Student: The target is a bacterial type I restriction modification DNA specificity domain-containing protein.

Target sequence: MSVFMPMESTKPSSDFVYIDVDAVNNRLNIIDNPKKVRFENAPSRATRKLHKNDLLFSMVRPYLKNIALVDDIYIDAIASTGFYVITPSLGYYPVFLFYLMLSNYVVDGLNAFMKGDNSPSINNCHIEDYLYPLPPIEEQKRIVNKIEQLFKQLR

Starting minibinder: DLKEFFIELFDVVAESDSVDKEFIENAKKISTFEEADEAFKEVKDGKLKSENQKQSAALIIFFYFIVEHIIEKQ

The two are predicted to dock like this:
């Protein structure tokens, strides 16, 4: 069962916020201070259309966890093809999927497919074909609540 | 107590029709990340036949690794 909708491409026709890997803070797992780009100067890789509740998952060096949830302020931004842009399917609560993708269950599982010496990467099919649990959506929400309670307890 | 937290997570899914209840109950006996990793290597090596067993295994592994992630961030 597919966890996410097909990715969408776009061509910029006006100035835009561009999200490449350097715009992801992998310690906080957020988008942080991305560049504003004139559409005439758009990098060729600036093609991934974003939606509310999308996740960015860097396919280059997955072990670095350049992974972020797309905040509402970036829904008009364009992401680099270096990311797999995950648009959650209707069966997923986006925050649950965010924690799932951030976990070493996913990240270490995908690391096994890496190719290349200097900047090892995975491709689309590796992330698309991986096994993702899909409990009922109300269980996903309860799991997220428990996870977030643990964050509070450990502070 | 880490074991108590895992039991709470497993209890969220324990009565679900989407899991194998025996797998979930056996997972509650595990008490450390190291025990979890060792216990689930054999399960992950691919002899699971039912969709409920596959889902249970993926959830159990996810629960241990997300907790590990949270602890590492502290």
């Amino acid at each position: 069962m597919s966890v996410f909708m097909p990715m969408e491409s776009t061509k910029p026709s006006s100035d835009f916020v561009y999200i490449d890997v350097d715009a992801v803070n992998n310690r906080l797992n957020i988008i942080d201070n991305p560049k504003k780009v004139r559409f005439e100067n758009a990098p060729s890789r600036a093609t991934r259309k974003l939606h509310k509740n999308d996740l960015l998952f860097s396919m280059v060096r997955p072990y670095l966890k350049n992974i972020a949830l797309v905040d509402d302020i970036y829904i008009d931004a364009i992401a680099s093809t270096g990311f797999y842009v995950i648009t959650p399917s209707l069966g997923y609560y986006p925050v649950f999927l965010f924690y799932l993708m951030l976990s070493n269950y996913v990240v270490d599982g995908l690391n096994a497919f890496m190719k290349g010496d200097n900047s090892p990467s995975i491709n689309n099919c590796h992330i698309e074909d991986y096994l993702y649990p899909l409990p009922p959506i109300e269980e996903q929400k309860r799991i997220v609540n428990k996870i977030e309670q643990l964050f509070k307890q450990l502070r | 107590d880490l074991k108590e937290f895992f039991i709470e997570l497993f209890d969220v899914v324990a009565e679900s029709d989407s899991v194998d209840k025996e797998f979930i109950e056996n997972a509650k006996k595990i008490s450390t990340f190291e025990e979890a990793d060792e216990a689930f290597k054999e399960v992950k090596d691919g002899k699971l036949k039912s969709e409920n067993q596959k889902q249970s295994a993926a959830l159990i592994i996810f629960f241990y690794f997300i907790v590990e992630h949270i602890i590492e961030k502290q």

All structures and binding changes here are computed, not measured. Is F62I expected to keep, gain or lose binding?

Tutor: It is likely to lose a great deal. Binder Phe62, on helix 4, nestles against target Phe96, Tyr99, Leu100 and Ser103. With isoleucine the binder cannot be placed reliably, so the start remains the reference.

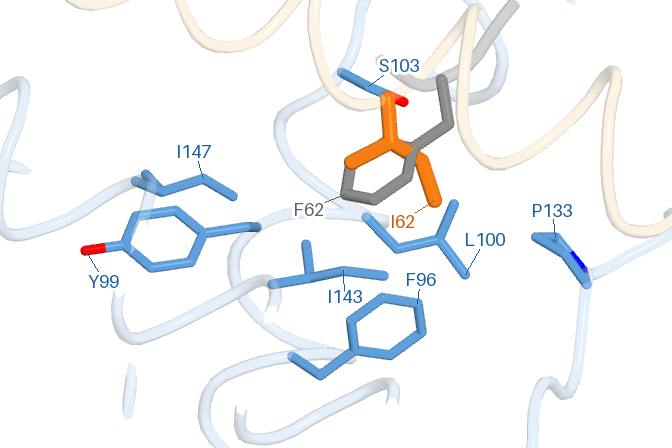
F62I near target Phe96, Tyr99 and Leu100, with the old side chain gray, the new orange and target residues blue. Each close-up shows one of several predicted models, with close polar atoms joined by dashes; a bond that most other predictions lack is treated as absent in the text.

Student: Is I70V bad news for binding?

Tutor: Yes, the prediction is far worse. Binder Ile70, on helix 4, contacts target Phe151. Shorter valine may not reach it, though there is no dependable structure to check.

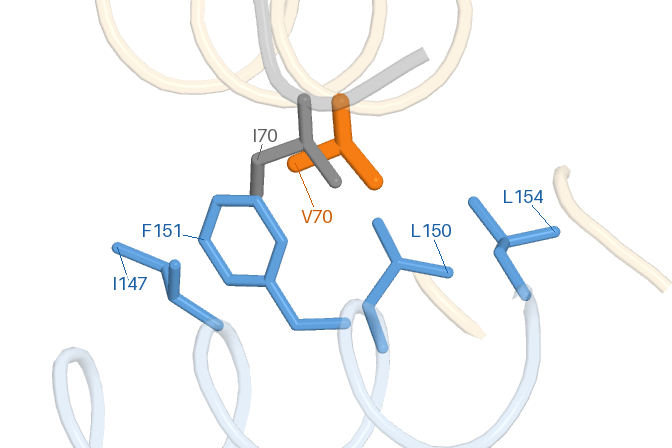
I70V beside target Ile147, Leu150, Phe151 and Leu154.

Student: True or false: I66N changes binding very little.

Tutor: False; predicted binding falls sharply. Binder Ile66, on helix 4, lies against target Tyr99 and Ile147. The new arrangement is uncertain, but a polar amide probably suits that greasy patch poorly.

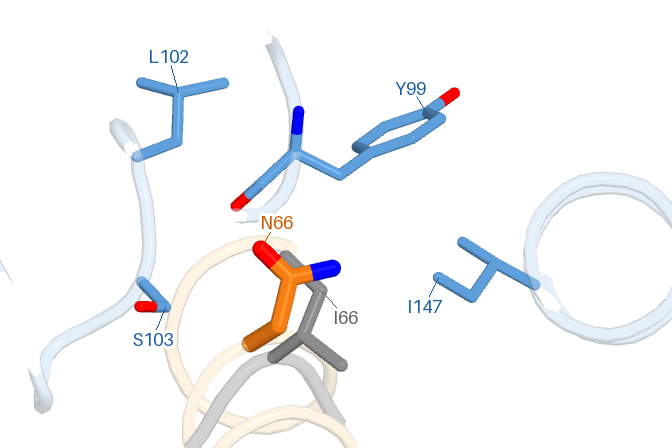
I66N near target Tyr99 and Ile147.

Student: Should E68H keep, gain or lose binding?

Tutor: It is likely to lose binding. Binder Glu68, on helix 4, only grazes target Asn104, and histidine yields no trustworthy complex, so the contacts leave this unexplained.

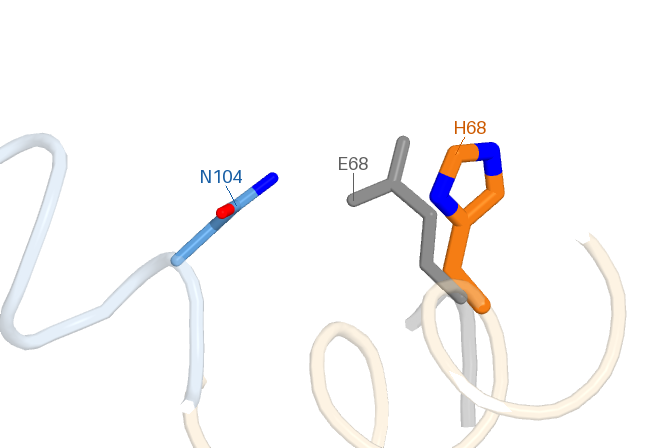
E68H beside target Asn104.

Student: Is Q55E bad news?

Tutor: Yes, very bad in the prediction. Binder Gln55, on helix 4, touches target Leu134 and hydrogen-bonds to its backbone. Glutamate's placement is unresolved, but trading a hydrogen-bond donor for a charge could spoil that pairing.

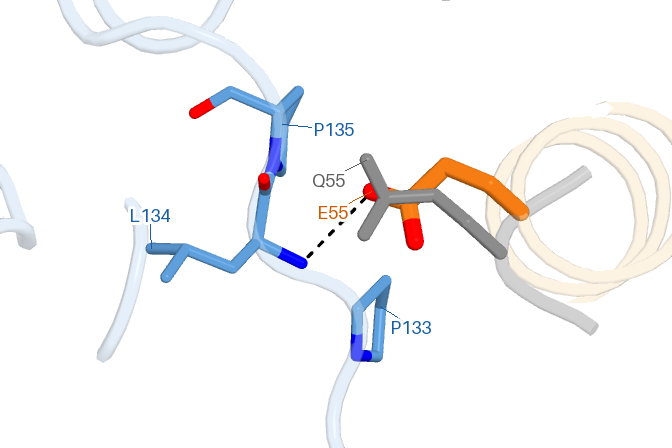
Q55E near target Pro133, Leu134 and Pro135.

Student: True or false: E8K makes little difference.

Tutor: False; computed binding deteriorates greatly. Binder Glu8, on helix 1, forms a salt bridge with target Lys146. The candidate has no convincing bound structure, perhaps because the two lysines repel.

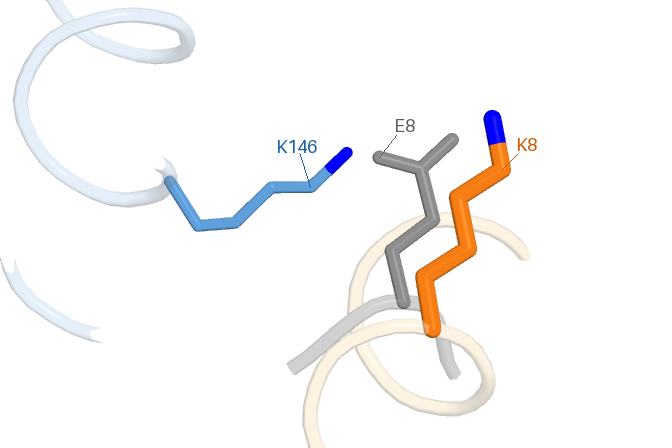
E8K beside target Lys146.

Student: Does F62L keep, gain or lose binding?

Tutor: A large loss is expected. Leucine replaces the ring lying against target Phe96, Tyr99, Leu100 and Ser103, and no reliable complex emerges. Being hydrophobic is apparently not enough in this design.

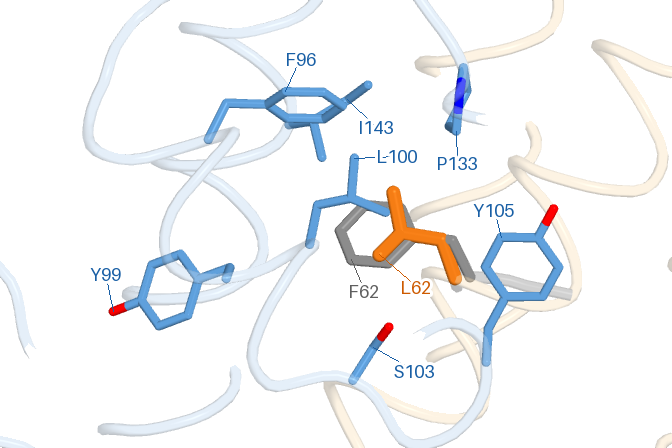
F62L near target Phe96, Tyr99, Leu100 and Ser103.

Student: Is F33R bad news?

Tutor: No, predicted binding is far better. Binder Phe33, on helix 3, has no lasting target contact, whereas arginine forms a salt bridge with target Asp108, a plausible source of the gain. Binder Gln55 also adds a hydrogen bond to the backbone of target Tyr132. This becomes the reference.

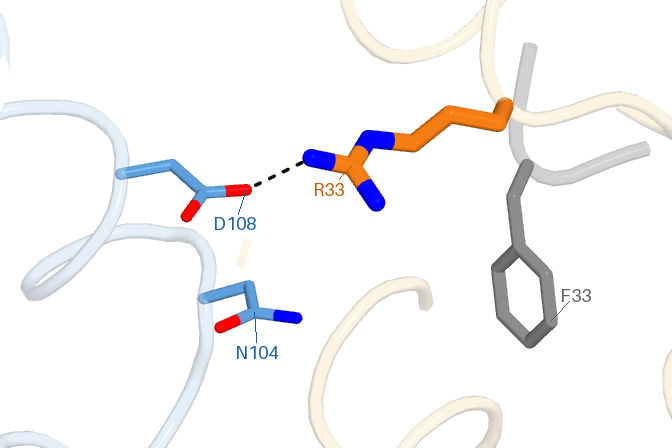
F33R near target Asn104 and Asp108, with the old binder laid onto the new pose.

Student: True or false: against that reference, I70M changes little.

Tutor: False; modelled binding drops steeply. Binder Ile70 here contacts target Ile147, Leu150 and Phe151, and methionine exchanges Ile147 for Leu154. The bond to target Tyr132 goes too, despite extra packing elsewhere. Since valine also loses, isoleucine's particular shape seems to matter.

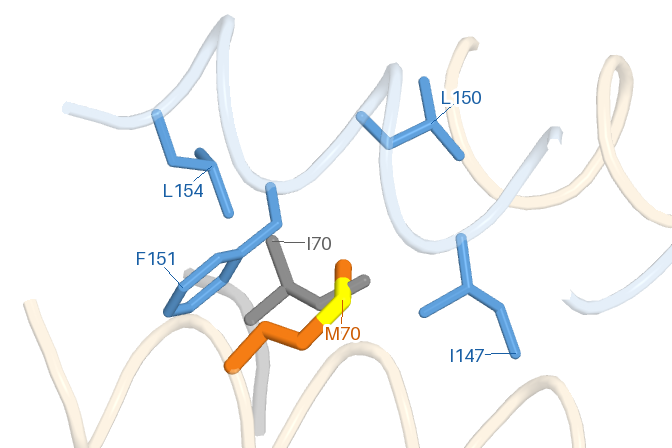
I70M beside target Ile147, Leu150, Phe151 and Leu154.

Student: Is A58L expected to keep, gain or lose binding?

Tutor: It is likely to gain. On binder helix 4, alanine touches target Tyr105, Leu131 and Pro133; leucine keeps the latter two and may cover them more fully. Among other shifts, binder Phe62 reaches target Ile147, and binder Phe65 gains a backbone-to-backbone hydrogen bond with target Asn104. The mutation is carried forward.

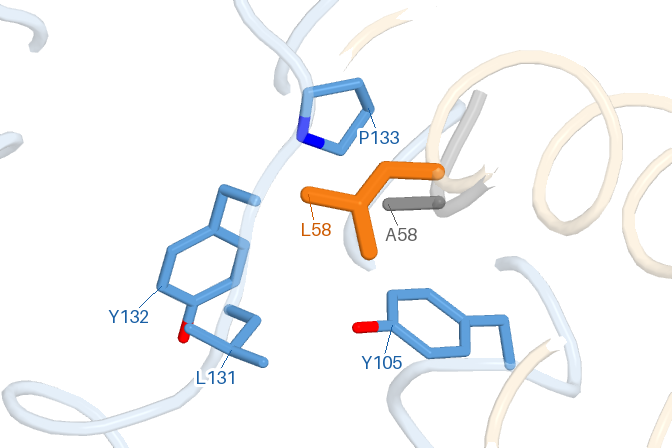
A58L near target Tyr105, Leu131 and Pro133.

Student: Is L58F bad news?

Tutor: Yes, it is predicted to be much worse. Binder Leu58 fits against target Leu131 and Pro133, where a rigid ring may be too bulky, though its placement is uncertain. Leucine stays.

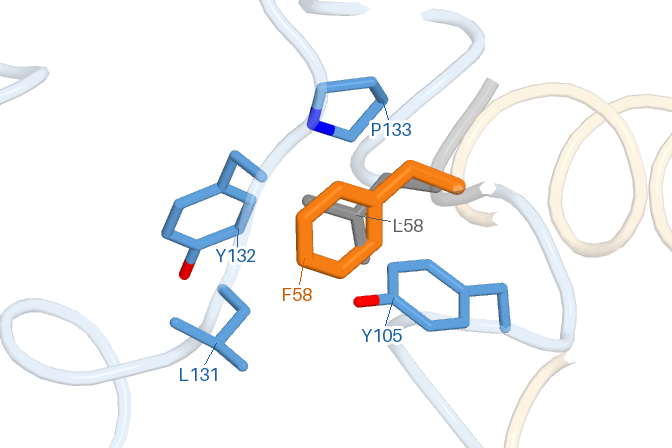
L58F near target Tyr105, Leu131 and Pro133.

Student: True or false: F62Y hardly alters binding.

Tutor: False; expected binding weakens. Tyrosine keeps most of the ring's partners but loses target Ile147, and the binder's hydrogen bonds to the backbones of target Asn104 and Asn26 disappear. The hydroxyl may sit awkwardly in this mostly nonpolar site.

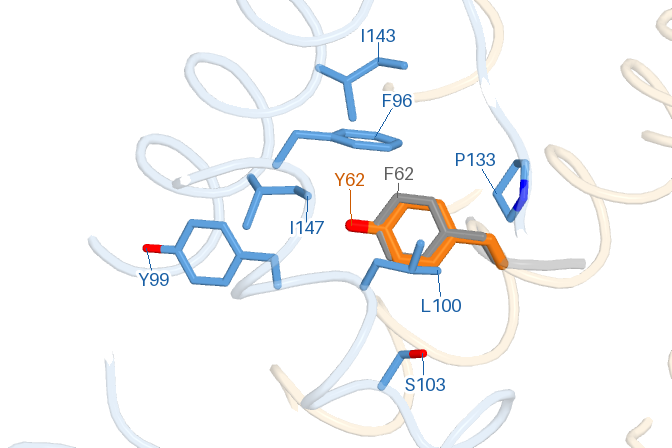
F62Y near target Phe96, Tyr99, Leu100 and Ile147.

Student: Should F65G keep, gain or lose binding?

Tutor: A gain is predicted. Binder Phe65, on helix 4, leans on target Asn104 and Tyr105. Glycine keeps only the backbone hydrogen bond to Asn104, while binder Gln55 gains packing against target Leu134 and Pro135. Removing the ring may let the helix settle better. This is the new reference.

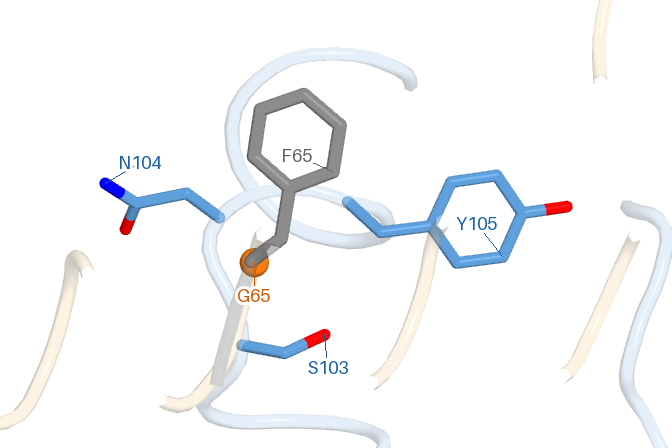
F65G beside target Ser103, Asn104 and Tyr105.

Student: Is F62A bad news?

Tutor: Neither good nor bad, by the prediction. Alanine only brushes the site the ring occupied, but binder Ile66 picks up target Leu100, and binder Ile70 picks up target Ile147. These neighbors may compensate, although the other mutations at 62 were made in different backgrounds. The reference keeps Phe62.

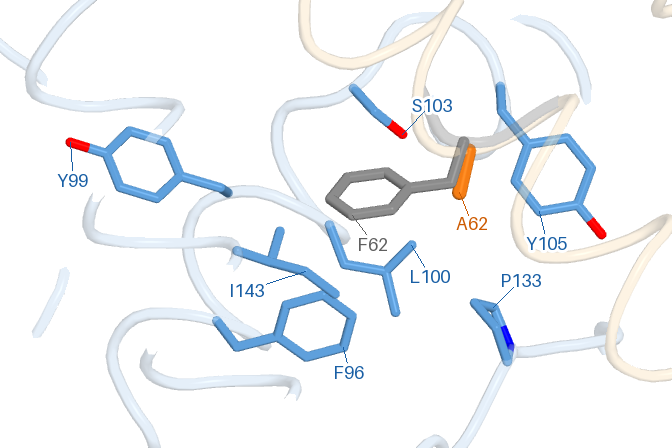
F62A near target Leu100, Ser103, Tyr105 and Pro133.

Student: True or false: F10L changes binding very little.

Tutor: False; computed binding improves. Neither residue at this helix 1 position touches the target consistently, so the effect is presumably indirect. Binder Phe40 gains target Leu131, and binder Phe62 trades target Ile147 for Pro133. The mutation joins the reference.

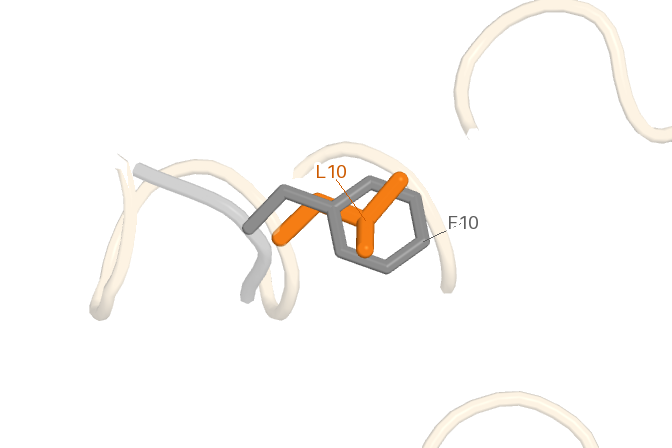
F10L, with no target residue close enough to be drawn.

Student: Does I71M keep, gain or lose binding?

Tutor: It is likely to keep it. On binder helix 4, either side chain merely skims target Leu154. The reference is unchanged.

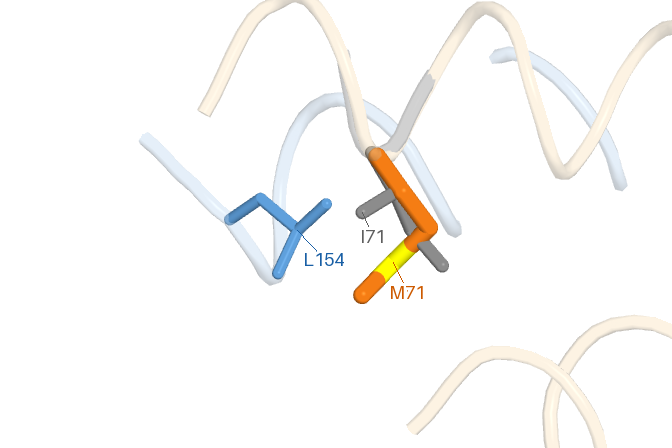
I71M beside target Leu154.

Student: Is E8L bad news?

Tutor: No, predicted binding is about level. Leucine gives up the salt bridge to target Lys146 and makes only glancing contact with it and target Leu150. The bridge seems dispensable here, suggesting that E8K suffers mainly from its positive charge. Binder Glu8 stays.

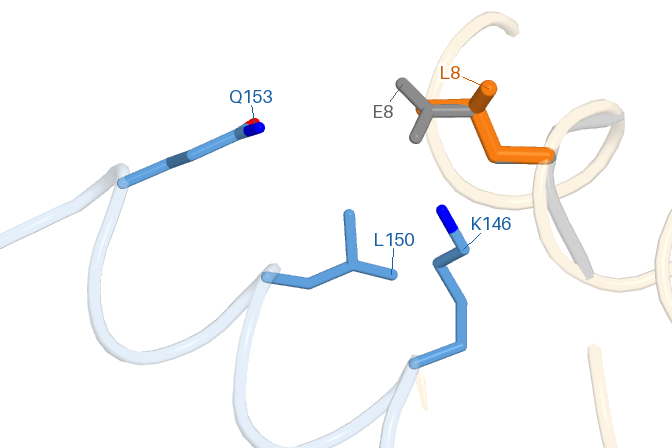
E8L near target Lys146, Leu150 and Gln153.

Student: Which candidate is best overall?

Tutor: F10L/F33R/A58L/F65G, which is predicted to bind far better than the start, with a confidently modelled interface.

Its sequence: DLKEFFIELLDVVAESDSVDKEFIENAKKISTREEADEAFKEVKDGKLKSENQKQSALLIIFFYGIVEHIIEKQ

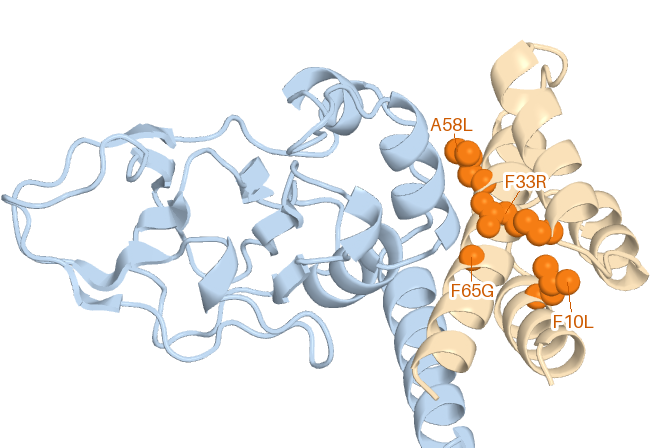
The whole final complex, with the target pale blue, the binder pale orange and side chains differing from the start as orange spheres.

Student: What does this target want from a binder?

Tutor: The predictions favor a closely fitted hydrophobic face on binder helix 4: Leu58 against target Leu131 and Pro133, Phe62 against target Phe96, Tyr99 and Leu100, Ile66 against target Tyr99 and Ile147, and Ile70 against target Leu150 and Phe151. Helix 1 extends that face, with binder Phe5, Leu9 and Val12 along the target helix bearing Ile143 and Leu150.

Around it, they favor binder Arg33 paired with target Asp108 and binder Gln55 bonded to the backbone of target Leu134. They also prefer glycine at binder position 65 and leucine at 10 to phenylalanine.

On the binder, they argue against lysine at 8, glutamate at 55, phenylalanine at 58, asparagine at 66, histidine at 68, and valine or methionine at 70. At 62, isoleucine, leucine and tyrosine all fare worse while alanine is tolerated in a later background, so the predictions seem to reward the fit of the whole helix more than bulk at any one position.